Side-chain substitutions in a minibinder against an ArsR family regulator

The target is an ArsR family transcriptional regulator from Actinomycetota. Its binding site is almost entirely helical and combines nonpolar and aromatic side chains with a number of charged ones.

Target sequence: MDVFQAVADPVRRSMVERLADRGEATAGELSELAEQRFGIRQPTASKHLKVLREAGLVTSTVDAQRRVYRLEPGPLDDLAGWAARQTRFWNGRLDALERHLDSDGSTS

The binder is a minibinder of 71 residues that faces the site with two helices.

Starting sequence: MSPSKLSKAARRKLAIKEARKIAKSIRPELVDVGKLADKIGNGDPTVQSEPLGLFKSVEEKWAKIMRTLAS

Here is the predicted structure of the unmutated complex.
Amino acid sequence: MDVFQAVADPVRRSMVERLADRGEATAGELSELAEQRFGIRQPTASKHLKVLREAGLVTSTVDAQRRVYRLEPGPLDDLAGWAARQTRFWNGRLDALERHLDSDGSTS
Amino acid sequence: MSPSKLSKAARRKLAIKEARKIAKSIRPELVDVGKLADKIGNGDPTVQSEPLGLFKSVEEKWAKIMRTLAS
């Protein structure tokens, strides 16, 4: 699962948002977020955390018998960079298309 | 009058008009992706759309433009 597909799901985006806002959160806190905002039970919330971890978006450590999650900083920067490059690419293609259509549609 | 009865020049003009309409519909999607990229880069939790789906829509509309202009 790559980073882009991992953030496609609104539950996973909310977990990432919480981690970005707070720096860290326990598995229990993220499970409670998923339940309160989406009606998602703990086993399904755990699957979402696994997807985020396998995509490299989060890491976890055990602290006092609690599992604590944090964002990995690099993958979000990579995602933002990729999205910005794609936007520039498509705007350039559209600008070229419009110039072509203006030239093709005019008579001189 | 039906489009199949139009001259070649008239059909081309309609195709260009349709292509412009589709291209104009892509611009707001790219604005939304640009805002998404800025929010992601700043760690902003308000991201509402997934980037792959937005670019898939852009690619599909681009393909439609190309088919329209080739007709």
């Amino acid at each position: 699962m790559d980073v882009f597909q991992a953030v496609a799901d609104p539950v996973r985006r909310s977990m990432v948002e919480r981690l970005a806002d707070r720096g860290e959160a326990t598995a229990g806190e993220l499970s409670e977020l998923a339940e309160q905002r989406f009606g998602i039970r703990q086993p399904t919330a755990s699957k979402h955390l696994k997807v985020l971890r396998e995509a490299g978006l989060v890491t976890s450590t055990v602290d006092a018998q609690r599992r604590v999650y944090r964002l990995e900083p690099g993958p979000l920067d990579d995602l933002a960079g990729w999205a910005a490059r794609q936007t520039r690419f498509w705007n350039g293609r559209l600008d070229a298309l419009e110039r072509h259509l203006d030239s093709d549609g005019s008579t001189s | 009058m039906s489009p199949s009865k139009l001259s070649k020049a008239a059909r081309r003009k309609l195709a260009i008009k349709e292509a412009r309409k589709i291209a104009k519909s892509i611009r707001p999607e790219l604005v939304d992706v640009g805002k998404l990229a800025d929010k992601i880069g700043n760690g902003d939790p308000t991201v509402q759309s997934e980037p792959l789906g937005l670019f898939k829509s852009v690619e599909e509309k681009w393909a439609k433009i190309m088919r329209t202009l080739a007709s």

At the start, the binder's first helix runs from the target's D104 and L101, past L94, to L76 and L79. Its second helix meets target residues that include A8, W82, W90 and L97. All structures and binding effects described here are computed, not measured. Each candidate is made from the parent, meaning the best design so far, and is compared with it.

1. F to L at position 55 increases predicted affinity. The phenylalanine, in the binder's second helix, lies against the target's W82, Q86, T87 and W90, whereas leucine reaches only W82 and Q86. Lost contacts do not explain a gain, but a smaller nonpolar side chain may fit more comfortably between the target's tryptophans. This candidate becomes the parent.

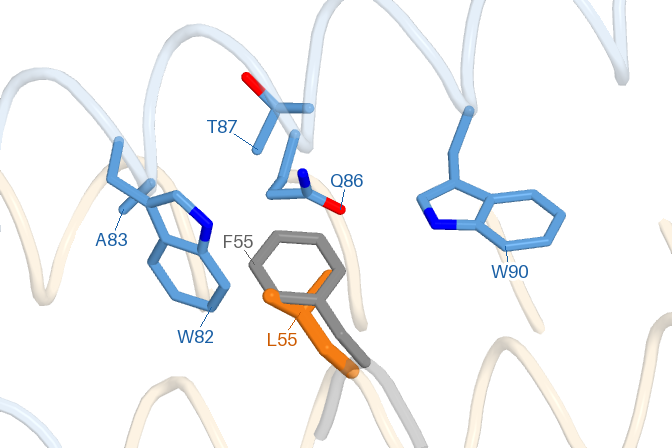
F to L at position 55 beside target W82, Q86, T87 and W90, with the old side chain in gray, the new one in orange and target residues in blue. Dashes in these pictures mark polar contacts in a single prediction; the text counts only contacts that most of the models share.

2. With L to A at position 55, the candidate ranks lower. Alanine still touches the target's W82 but no longer reaches Q86, while binder P51 picks up target L79. Taken with the phenylalanine result, this suggests that the position suits a medium-sized side chain and that a methyl group fills too little of it. L55 stays.

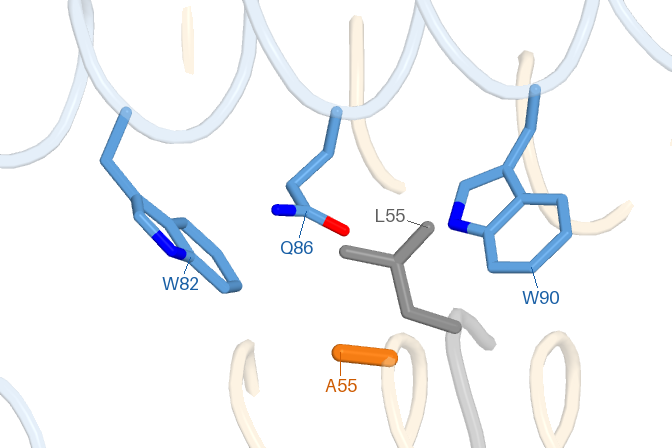
L to A at position 55, with target W82, Q86 and W90.

3. A to Q at position 23 sharply decreases predicted affinity. The alanine sits in the first helix and only grazes the target's L94, L97 and E98. With glutamine, the binder cannot be placed reliably on the target, so there are no new contacts to read. A likely explanation is that the helices pass too closely here to admit a long polar side chain. The parent keeps A23.

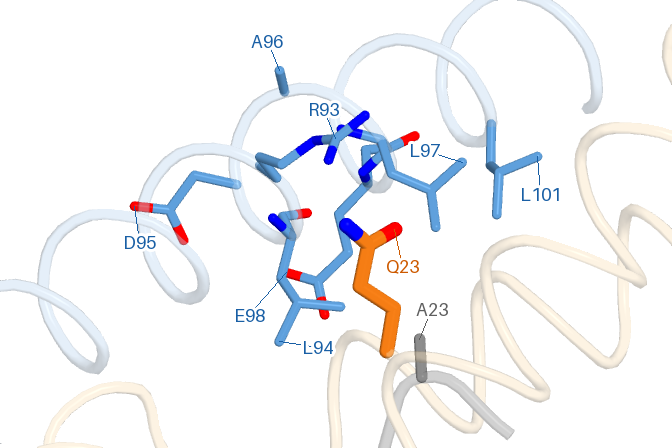
A to Q at position 23, overlaid on the parent's pose near target L94, L97 and E98.

4. R to K at position 12 and E to N at position 50 together leave the ranking about the same. In the first helix, the arginine's salt bridge to target D104 becomes a simple contact from lysine. In the second, asparagine rests against target A8 as glutamate does. Binder V33 also loses touch with target A83. Neither substitution is carried forward.

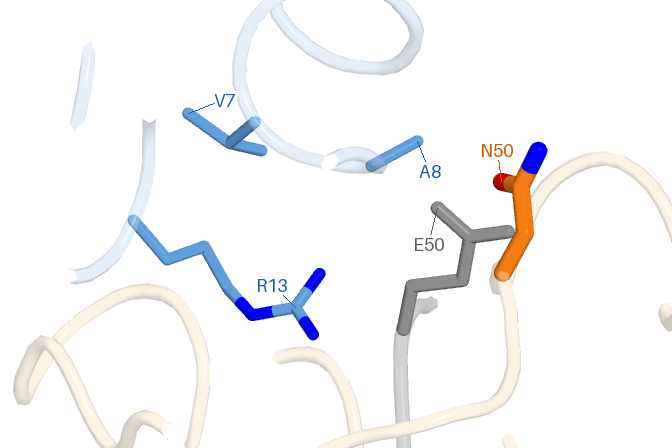
E to N at position 50, with target V7, A8 and R13.

5. A candidate with L to Y at position 30 and L to P at position 55 ranks far lower. In the parent, L30 of the first helix meets the target's W90 and N91, and L55 meets its W82 and Q86. The candidate has no dependable bound arrangement. Tyrosine may crowd the interface, and proline, which lacks a backbone amide hydrogen, may disrupt the second helix, but their effects cannot be separated. Both are dropped.

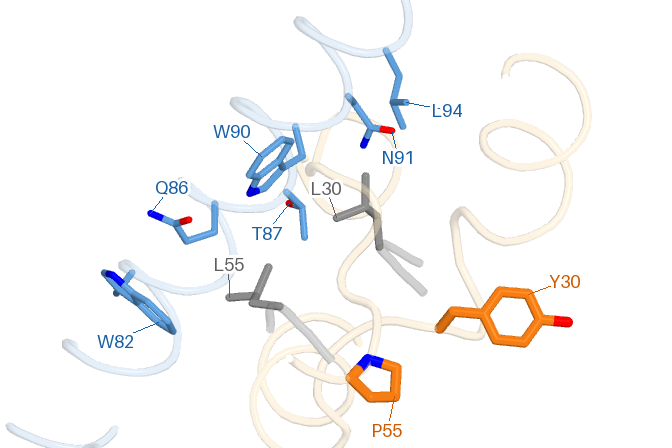
L to Y at position 30 and L to P at position 55, overlaid on the parent's pose near target W82, Q86, W90 and N91.

6. P to M at position 51 raises predicted affinity. The proline, early in the second helix, has no consistent contact with the target, while methionine reaches the target's L79 and A83. Its flexible nonpolar chain plausibly covers this patch better, and removing proline may also help the helix. The gain comes even though binder V33 leaves target A83 and binder E50 leaves target A8. M51 joins L55 in the parent.

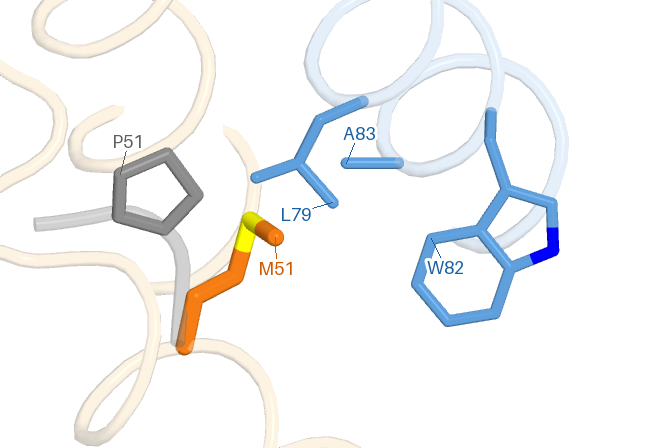
P to M at position 51, with target L79, W82 and A83.

7. After S to K at position 4, predicted affinity is essentially unchanged. This position lies in a loop near the binder's N terminus, where neither side chain holds a contact with the target. The added charge appears to have no partner, and S4 remains.

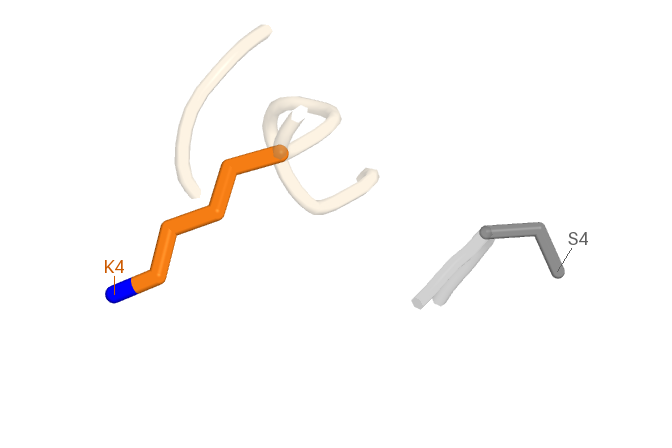
S to K at position 4, with the parent overlaid on the candidate's pose and no target residue close enough to draw.

8. W to L at position 62 causes a large decrease in predicted affinity. From the second helix, the tryptophan spreads across the target's W90, R93, L94 and L97. With leucine, no trustworthy model of the complex emerges. Leucine is also nonpolar, so the size and flat shape of the indole ring are probably what this surface needs. W62 is retained.

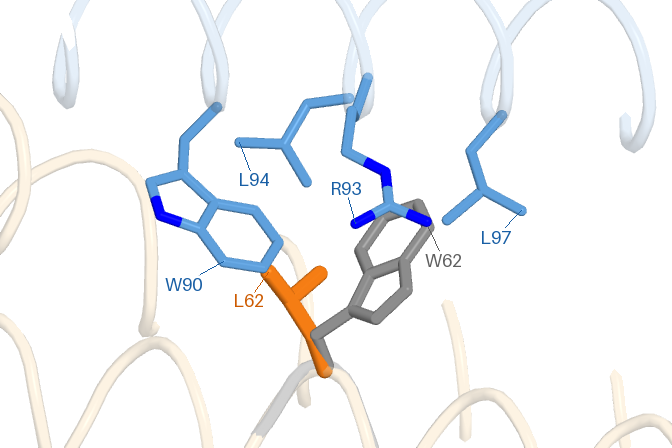
W to L at position 62, overlaid on the parent's pose among target W90, R93, L94 and L97.

9. Combining Q to L at position 48 with L to F at position 52 gives a candidate that ranks higher. In the parent's second helix, Q48 touches only target L79 and L52 only target W82. The new L48 adds the target's R13, V16 and E17, with a hydrogen bond from its own backbone to E17, while F52 adds the target's V7, A8 and R13. Nearby, binder S49 gains backbone and side-chain hydrogen bonds to target E17, and binder P45 meets target A20, although binder L55 loses target Q86. The new nonpolar side chains seem to extend the interface over the target's N-terminal region. Neither can be credited alone, and both pass into the parent.

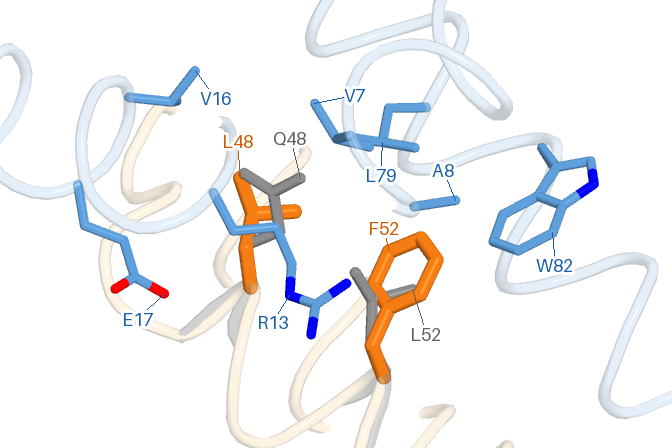
Q to L at position 48 and L to F at position 52, with the parent overlaid on the candidate's pose near target V7, A8, R13, V16, E17, L79 and W82.

10. S to K at position 7 makes no appreciable difference to the ranking. Like position 4, it belongs to the binder's N-terminal loop, and neither serine nor lysine engages the target in a lasting way. The parent is unchanged.

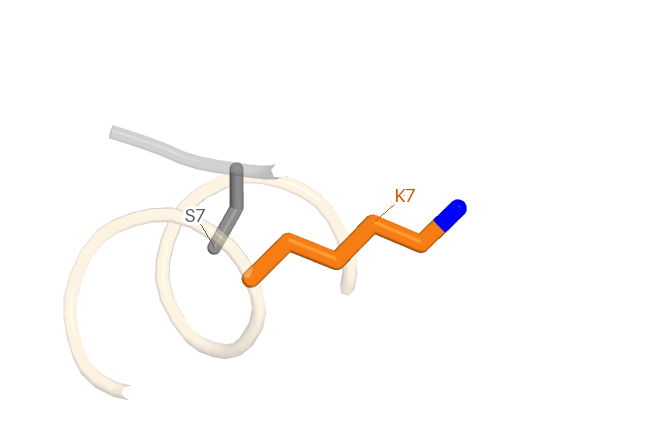
S to K at position 7, with no target residue near enough to be shown.

11. R to K at position 12, now on its own, leaves predicted affinity about level. Arginine forms a salt bridge with target D104, whereas the shorter lysine hardly reaches it. The pair seems to contribute little, as is common for salt bridges at the edge of an interface, where water competes for both charges. R12 stays.

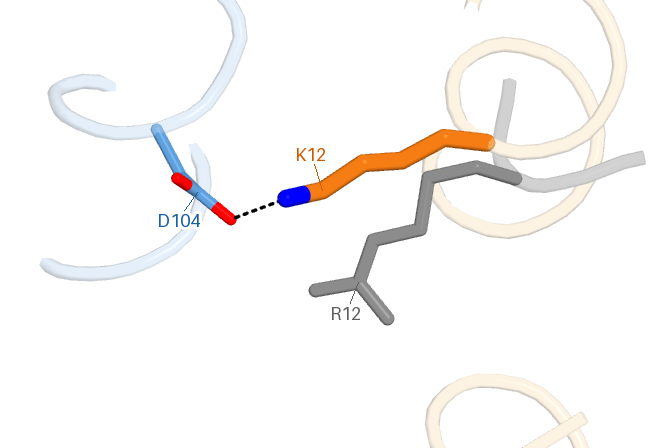
R to K at position 12, with target D104.

12. With P to A at position 45, predicted affinity increases. The proline, in the loop between the binder's helices, touches the target's V16, A20 and L76. Alanine keeps only L76, but the neighboring binder residue T46 now settles against target A20 and D21. Removing the proline ring may let the loop lie more favorably along the target, so the benefit could arise next door to the substitution. A45 is carried forward.

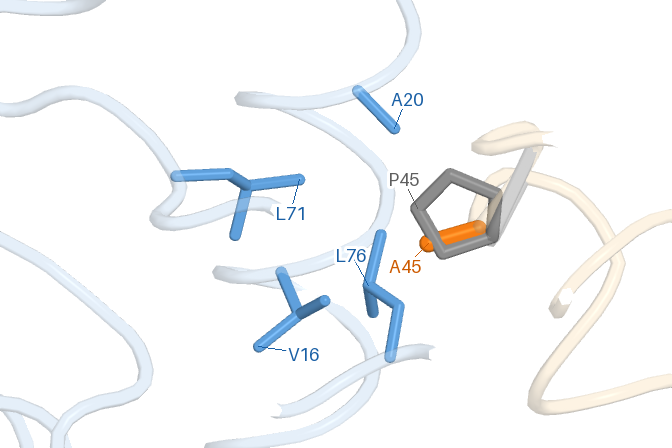
P to A at position 45, with target V16, A20, L71 and L76.

13. S to Y at position 49 ranks far below the parent. The serine, near the start of the second helix, hydrogen bonds to target E17 through both backbone and side chain, while tyrosine merely leans on it. Binder T46 also loses target A20 and D21, and binder L48 loses target V16, though binder L55 regains target Q86. The bulky ring probably pushes this stretch out of position. S49 is kept.

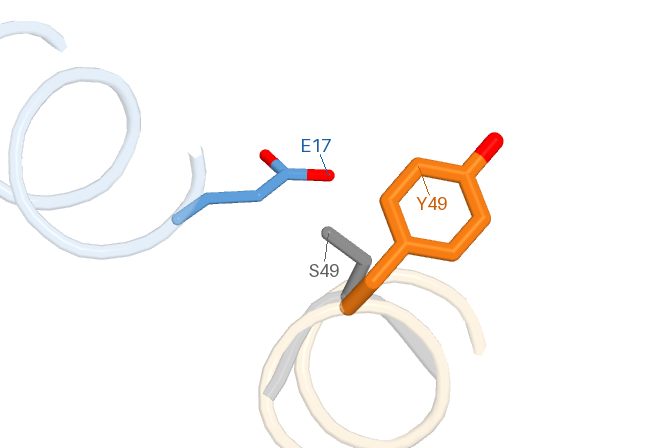
S to Y at position 49 beside target E17, with the parent overlaid on the candidate's pose.

14. For R to K at position 27, the ranking holds about steady. This first-helix arginine hydrogen bonds to the target's N91, lies against L94 and forms salt bridges with D95 and E98. Lysine retains only the bridge to E98, and elsewhere binder I40 gains target A80. The arginine's polar network apparently matters less than its extent suggests, at least while the positive charge remains. The substitution is not adopted.

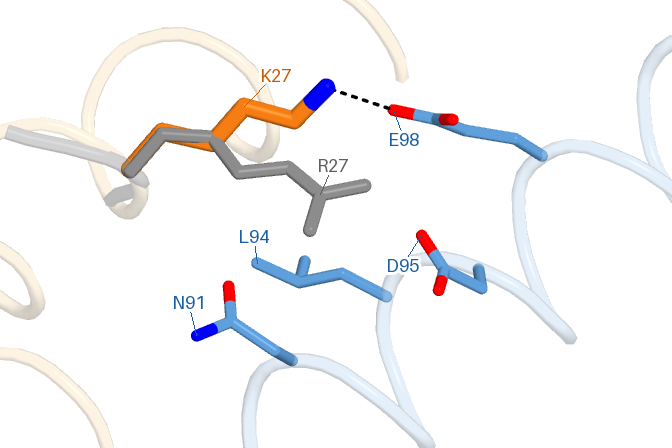
R to K at position 27, with target N91, L94, D95 and E98.

15. L to I at position 69 has little effect on predicted affinity. Near the end of the second helix, leucine rests on target L101, while isoleucine only brushes target L97 and L101. Looser packing seems to be tolerated at this margin of the interface. The parent keeps L69.

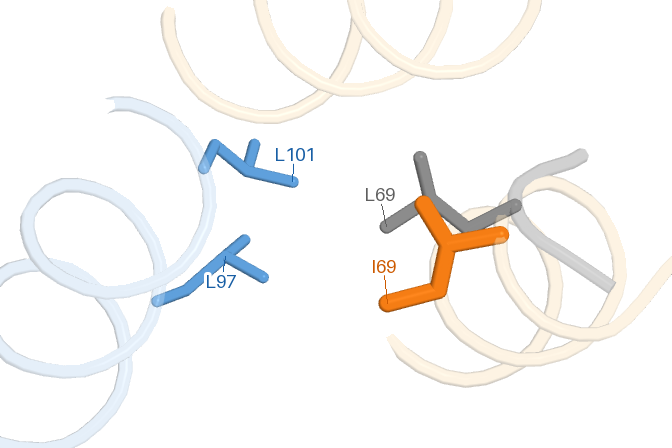
L to I at position 69, with target L97 and L101.

16. When I to W at position 40 is paired with S to W at position 49, predicted affinity decreases steeply. I40, in the first helix, contacts the target's L76 and L79; W40 keeps L79 and hydrogen bonds to the backbone of L76. W49 spreads over target V7, R13, V16 and E17, keeping a side-chain hydrogen bond to E17 but losing the backbone one. Binder F52 gains target F4 and binder L55 gains target Q86, yet the binder's loop residues A45 and T46 lose target L76, A20 and D21. The resemblance to the tyrosine candidate suggests that bulk at position 49 displaces the loop, although W40 may share the blame. Neither substitution is kept.

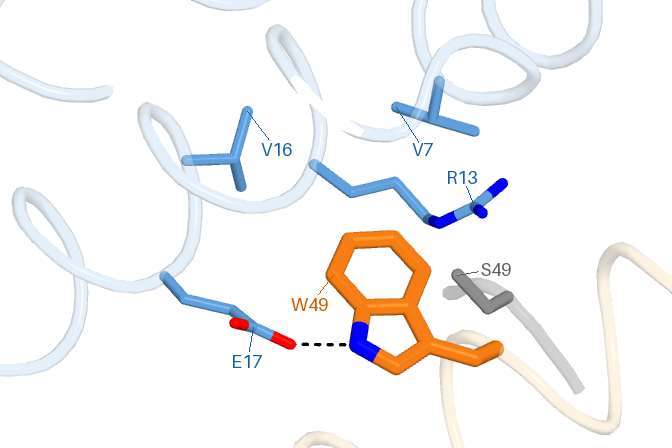
S to W at position 49, with target V7, R13, V16 and E17.

17. R to P at position 20 ranks roughly level with the parent. The arginine touches target L101, hydrogen bonds to its backbone and forms a salt bridge with target D102. Proline preserves only the packing against L101. Losing polar contacts and placing proline in the first helix would ordinarily be costly, and the contacts do not explain the tolerance. R20 remains.

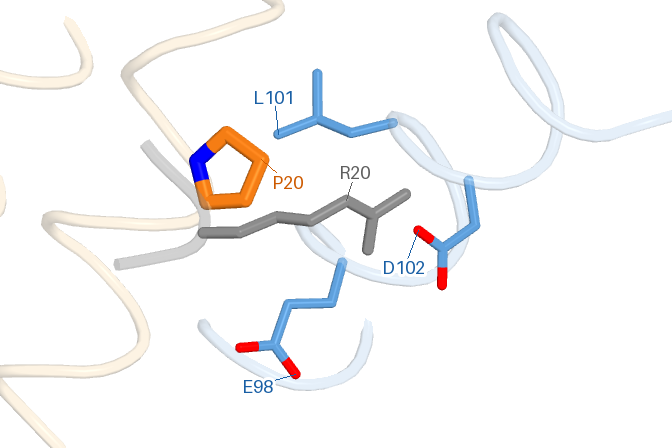
R to P at position 20, with target E98, L101 and D102.

18. R to K at position 12 with I to T at position 26 leaves predicted affinity much the same. Lysine again touches target D104 without a salt bridge. Threonine, branched like isoleucine, preserves the first helix's contact with target L94, which may be why it is tolerated. Binder F52 loses target A8. The parent stays as it is.

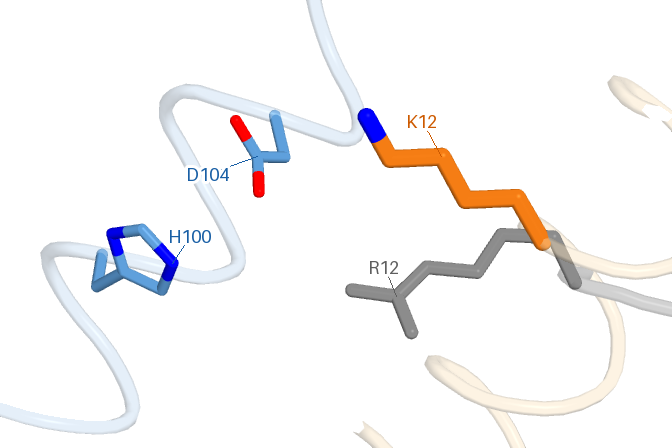
R to K at position 12, with target H100 and D104.

The best design overall is candidate 12. It carries P to A at position 45, Q to L at position 48, P to M at position 51, L to F at position 52 and F to L at position 55. It ranks far higher than the start, and its interface is predicted with confidence.

Final sequence: MSPSKLSKAARRKLAIKEARKIAKSIRPELVDVGKLADKIGNGDATVLSEMFGLLKSVEEKWAKIMRTLAS

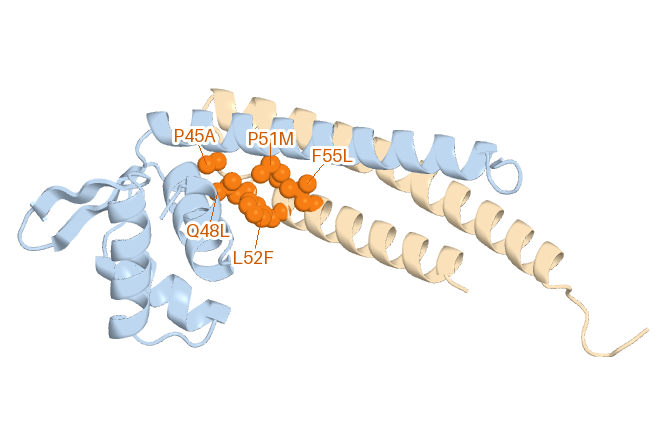
The whole final complex, with the target in pale blue, the binder in pale orange and side chains that differ from the start as orange spheres.

Against this target, the predictions favor a second helix with a nonpolar face whose side chains are sized to their places. Binder position 62 calls for a broad aromatic ring across the target's W90, R93, L94 and L97. Position 55, beside target W82, does better with leucine than with phenylalanine or alanine, and position 51, beside target A83, does better with methionine than with proline. Binder L48 and F52, favored as a pair, carry the interface onto the target's V7, A8, R13, V16 and E17. Next to them, the predictions prefer a small hydrogen-bonding serine at position 49, facing target E17, and alanine over proline at loop position 45.

The changes to avoid, by the same predictions, are a bulky ring at binder position 49, a long polar side chain at position 23, a smaller side chain at position 62, and tyrosine at 30 combined with proline at 55. The substitutions tried at binder positions 12, 20, 26, 27 and 69 are close to neutral, as is added positive charge in the N-terminal loop. Predicted affinity here appears to depend more on well-fitted packing and the close approach to target E17 than on the salt bridges that these candidates remove.